# Mutating a minibinder against a ParB N-terminal domain-containing protein

The target was a ParB N-terminal domain-containing protein from Pseudomonadota, possibly just one domain of it.

Target sequence: MAKNSLDAYGAAGKTNLLFFDPEKLVLVTDKTSPLYDDRVHLPVDEMMAHNIDYQGIVMPIEISKNPETGDVEVVVGRQRVKACRLANIWRKERGAAPRQVPAIVFKGKREYALDAIVSDVKRI

Starting minibinder, 82 residues: GNYIELNPEEMQQVAEEIYAYLEKFESDDIRVYAHAHKAYGAVYVFINDADVMQEAIDFVEENYGKVDPKYIKLELFDPKYD

The site on the target included a largely hydrophobic loop from Gly56 to Pro60, a helical stretch bearing Lys14 and Thr15, and charged residues such as Glu62 and Arg78. All structures and outcomes here came from prediction rather than experiment. Each mutant was made from the running best and compared with it.

## R31F

Binder Arg31, in the first strand, hydrogen-bonded to the backbone of target Ala116 and lay against Ile117. Phenylalanine was predicted to be deleterious and was dropped. The mutant could not be placed reliably, so a need for a polar side chain here was only an inference.

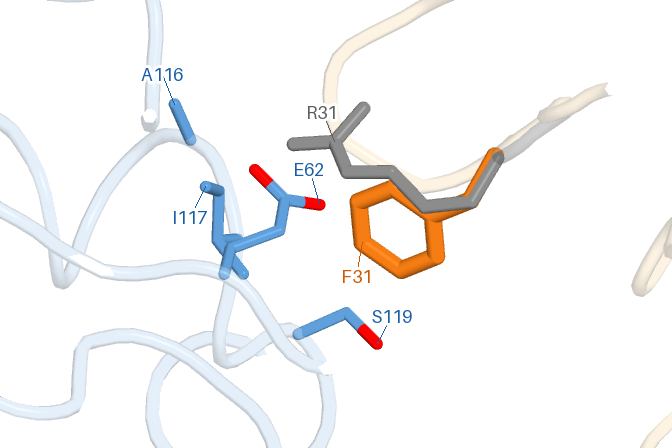
R31F laid onto the earlier pose, with the old side chain gray, the new one orange, and target Glu62, Ala116, Ile117 and Ser119 blue. Throughout, dashed lines are the polar contacts of just the one model drawn; the text follows the consensus of the predictions, so the two can differ.

## E16S

Binder Glu16, in the first helix, rested on target Thr15. Serine was predicted to be neutral and was not kept. It hydrogen-bonded to Thr15, as did binder His35, while bonds to target Lys14 and Val58 disappeared. Gains and losses may have cancelled.

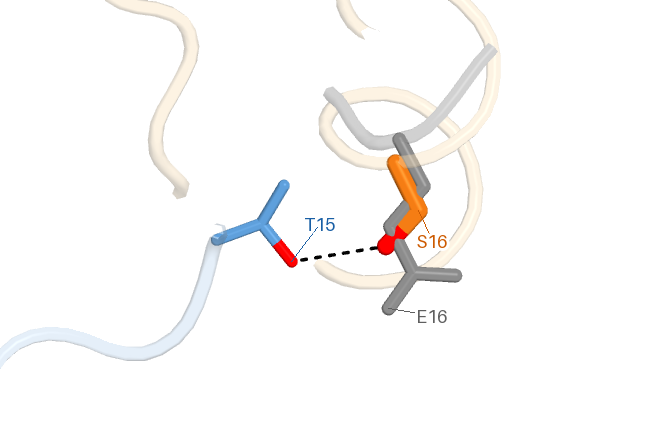
E16S beside target Thr15.

## H35V

Binder His35, in the first strand, sat against target Leu17 and Pro60 and hydrogen-bonded to the Val58 backbone. Valine came out far ahead in the prediction and was carried forward. It kept the nonpolar contacts without the hydrogen bond, while binder Tyr33 reached target Met59 and binder His37 reached target Leu17. A compact, strand-favoring hydrophobe probably suited this greasy patch and let its neighbors settle closer.

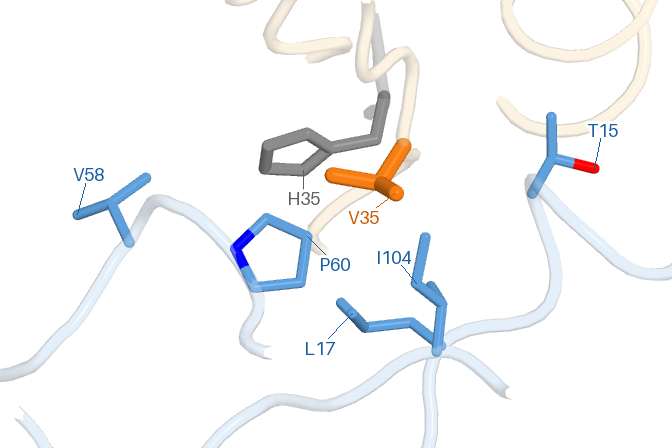
H35V among target Leu17, Val58 and Pro60.

## P79D

Binder Pro79 lay in a loop with no lasting target contact. The calculation favored aspartate, and this mutant became the running best. Asp79 made no stable contact either, and a salt bridge from binder Glu23 to target Lys107 was lost. The contacts did not explain the gain.

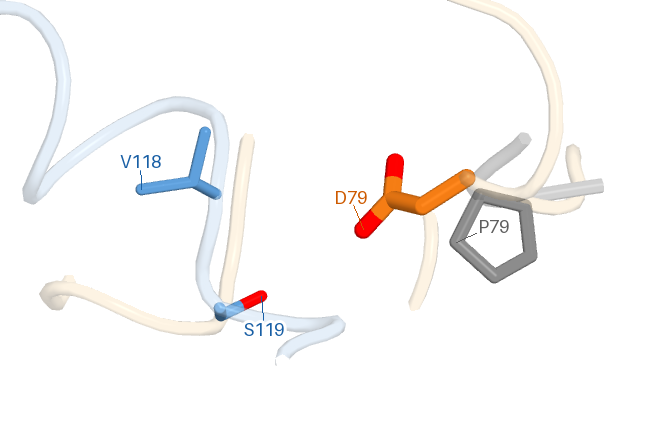
P79D with target Val118 and Ser119.

## A34M

Binder Ala34, in the first strand, only grazed target Thr15. Methionine was strongly disfavored by the calculation, so alanine stayed. No reliable pose emerged; the longer side chain may simply have lacked room.

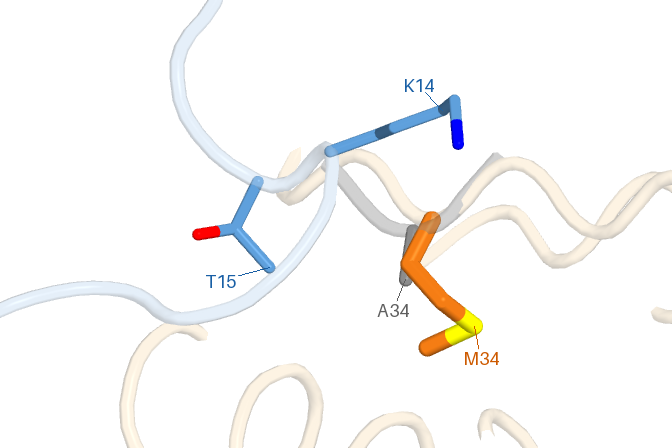
A34M with target Lys14 and Thr15.

## D28R

Binder Asp28, in a loop, brushed target Ala116 and Ser119. Arginine came out level in the prediction and was not adopted. It only skimmed target Ser119 and Asp120, suggesting a peripheral position where charge mattered little.

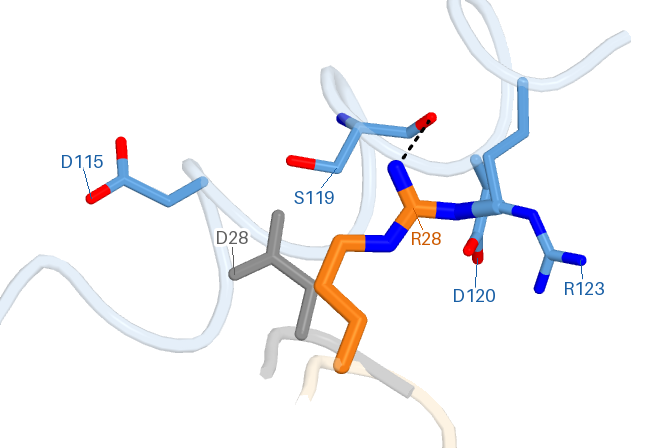
D28R with target Asp115, Ser119, Asp120 and Arg123.

## Q12F

Binder Gln12, in the first helix, hydrogen-bonded to the backbone and side chain of target Thr15. Phenylalanine came out behind in the prediction and was discarded. The ring made only glancing contact with target Thr15 and Asn16, and binder Val32 lost its backbone hydrogen bond to target Lys14. The glutamine amide probably helped hold this edge in place.

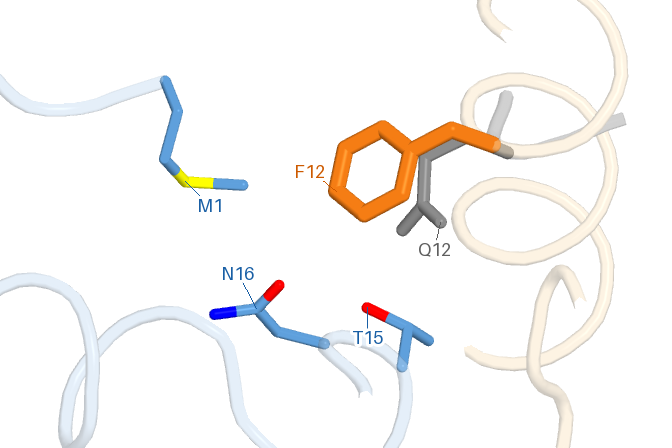
Q12F with target Met1, Thr15 and Asn16.

## F77W

Binder Phe77, in a loop, leaned on target Met59. Tryptophan was predicted to be strongly deleterious and was rejected. It still met Met59, but binder Val32 lost its backbone bond to target Lys14, and binder Val35 left target Pro60. The larger ring may have wedged the surfaces apart.

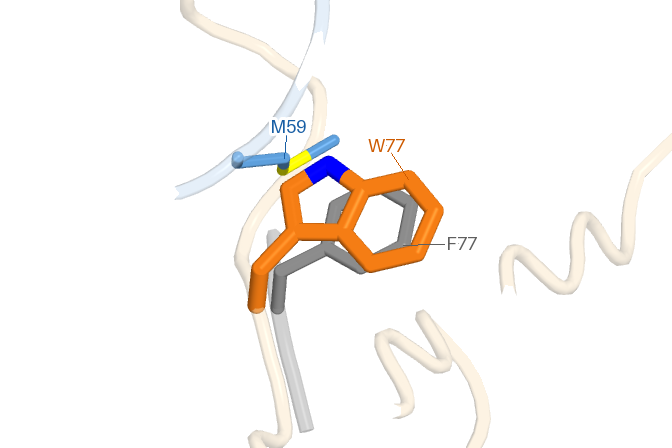
F77W beside target Met59.

## E16K

Binder Glu16, the helix residue resting on target Thr15, was changed to lysine. The calculation disfavored the mutant, leaving the running best unchanged. Lys16 still touched Thr15, and binder Tyr19 gained a hydrogen bond to target Lys107. Since serine had been tolerated, the likely problem was added positive charge near a lysine-bearing part of the target.

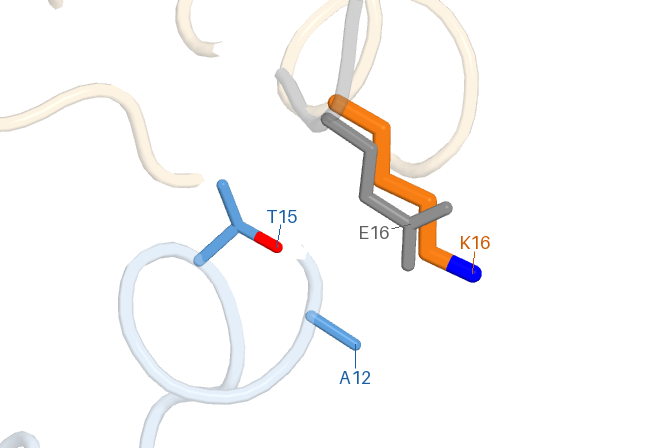
E16K with target Ala12 and Thr15.

## Y81R

Binder Tyr81, in the C-terminal loop, had no persistent target contact. Arginine was predicted to be neutral and was left out. It lay against target Arg39, where repulsion may have offset the added packing. Binder Glu23 regained its bridge to target Lys107, while binder Gln12 lost a hydrogen bond to target Thr15.

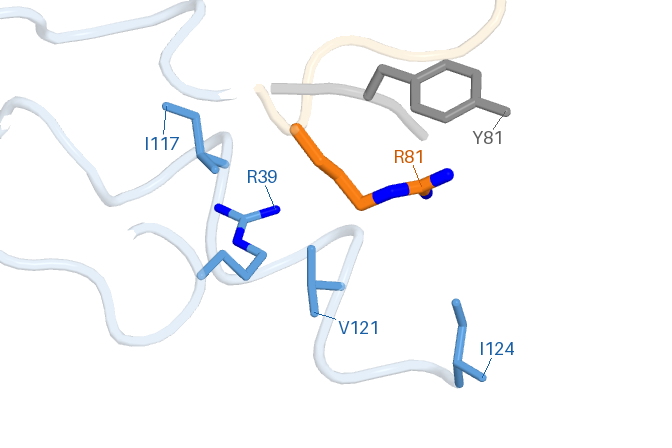
Y81R, with the old binder laid onto the new pose, alongside target Arg39, Ile117, Val121 and Ile124.

## E26A

Binder Glu26, in a loop, formed a salt bridge with target Lys14. Alanine came out behind in the prediction, so glutamate stayed. The bridge vanished, along with the backbone bond from binder Val32 to Lys14. E16S had lost the same bridge harmlessly in an earlier design, so the backbone bond may have mattered more.

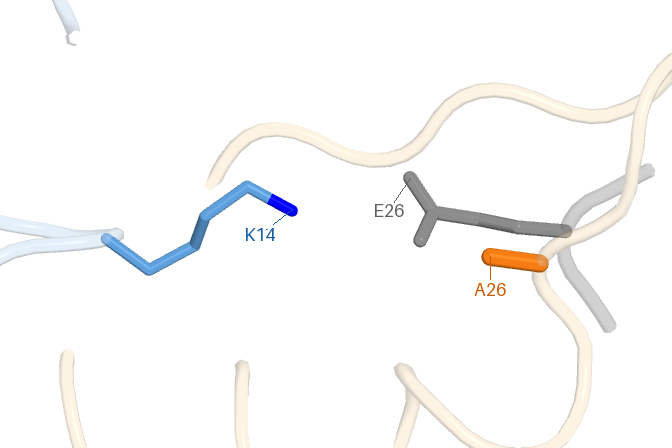
E26A beside target Lys14.

## A15N

Binder Ala15, in the first helix, lightly touched target Thr15. Asparagine fell far behind in the prediction and was dropped. Its own contact remained marginal, but Thr15 lost a hydrogen bond from binder Gln12 and its packing with binder Glu16. The extra bulk probably kept the helix from seating closely.

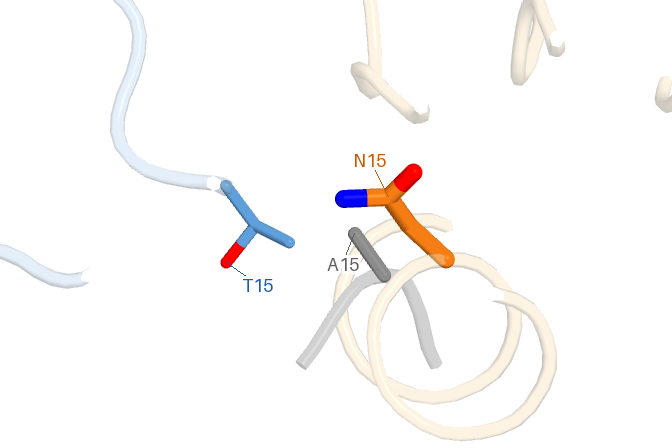
A15N beside target Thr15.

## F77I

Binder Phe77, the loop residue against target Met59, was changed to isoleucine. The mutation was predicted to be deleterious and was not kept. Ile77 still touched Met59, and binder Glu23 paired with target Lys107. Together with F77W, this suggested that the size and shape of phenylalanine mattered beyond hydrophobicity alone.

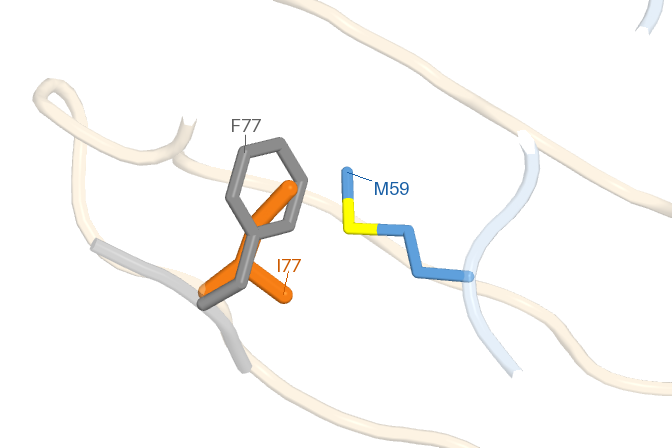
F77I beside target Met59.

## D28N

Binder Asp28, in faint contact with target Ala116 and Ser119 from its loop, became asparagine. The calculation had no clear preference, so aspartate remained. Asn28 grazed target Ala116 and Asp120, and binder Glu23 bridged to target Lys107. Negative, positive and neutral side chains had fared alike here, probably because none engaged the target closely.

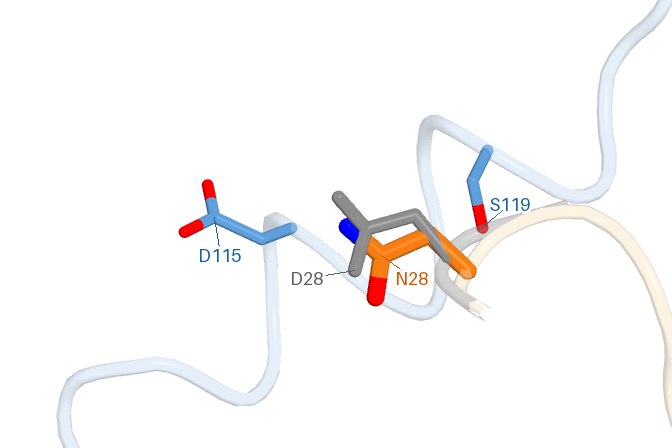
D28N with target Asp115 and Ser119.

## Y44V

Binder Tyr44, in the second strand, pressed against target Val58. Valine was strongly disfavored by the calculation and was discarded. It made no sustained target contact; binder His37 also left target Pro102, and binder Tyr40 lost its bond to the target Gln55 backbone. New contacts, including binder Lys38 on target Phe19, did not compensate. Valine was probably too short to support this side of the interface.

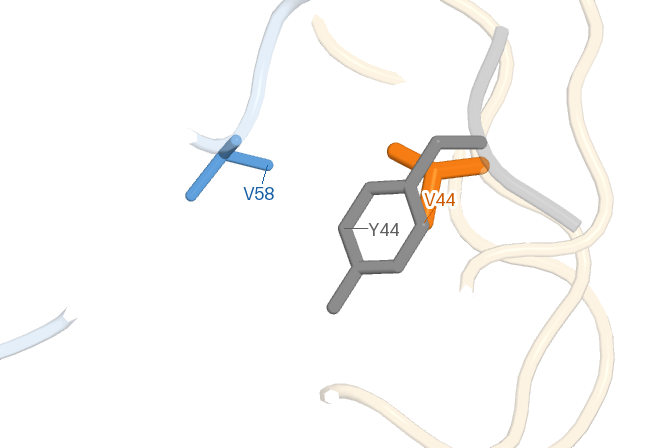
Y44V beside target Val58.

## H37R

Binder His37, in the first strand, contacted target Leu17, Phe19, Val58 and Pro102 and hydrogen-bonded to the Val58 backbone. Arginine was predicted to be beneficial and joined the running best. It gave up Leu17 and Phe19, stayed against Val58 and Pro102, and bonded to the backbones of target Ile57 and Val58. Its guanidinium group probably matched the loop's exposed carbonyls better.

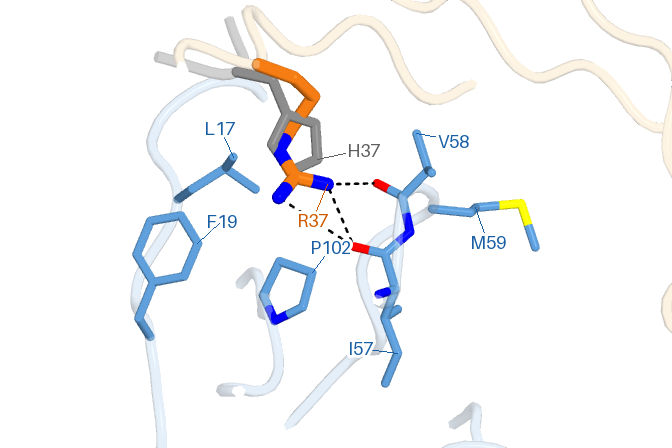
H37R among target Leu17, Phe19, Ile57, Val58 and Pro102.

## D29S

Binder Asp29 occupied a loop without consistently touching the target. Serine was predicted to be neutral and was not adopted. It likewise stayed free of the target, and a new salt bridge from binder Asp79 to target Arg123 brought no evident advantage.

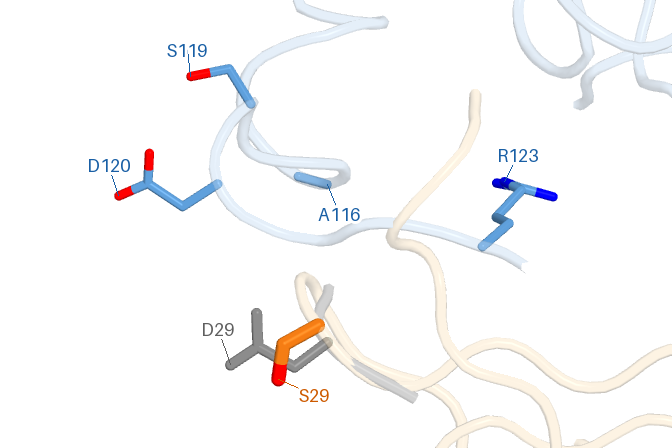
D29S with target Ala116, Ser119, Asp120 and Arg123.

## H35V + H37R + P79D

The overall best design carried H35V + H37R + P79D. It came out far ahead of the start in the prediction, with a confidently modelled interface.

Final sequence: GNYIELNPEEMQQVAEEIYAYLEKFESDDIRVYAVARKAYGAVYVFINDADVMQEAIDFVEENYGKVDPKYIKLELFDDKYD

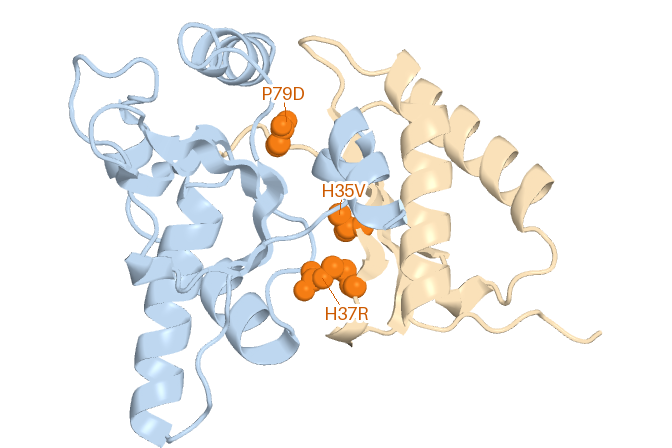
The final complex, with the target pale blue, the binder pale orange and the side chains of H35V + H37R + P79D as orange spheres.

## What the predictions favored

The predictions favored closely fitted hydrophobic cover for the target's Gly56 to Pro60 loop. In the binder's first strand, that meant compact Val35 on target Leu17 and Pro60, and Arg37 donating hydrogen bonds to the loop backbone. Aromatic side chains were preferred nearby: binder Tyr44 on target Val58, and binder Phe77 on target Met59. Binder Tyr33, Tyr40 and Phe46 also covered this loop but were never mutated.

Around target Lys14 and Thr15, the calculation preferred a binder with hydrogen-bonding Gln12, small Ala15 and Ala34, and acidic Glu26. Every mutant that lost the backbone bond from binder Val32 to target Lys14 came out behind. Binder Arg31, finally paired with target Glu62, was preferred to phenylalanine, and binder Asp79 to proline, the latter without a clear structural reason.

The binder changes to avoid, by these predictions, were added bulk at 15, 34 or 77, smaller aliphatic replacements at 44 or 77, phenylalanine at 12 or 31, and positive charge at 16. Binder positions 28, 29 and 81 tolerated the mutations tried.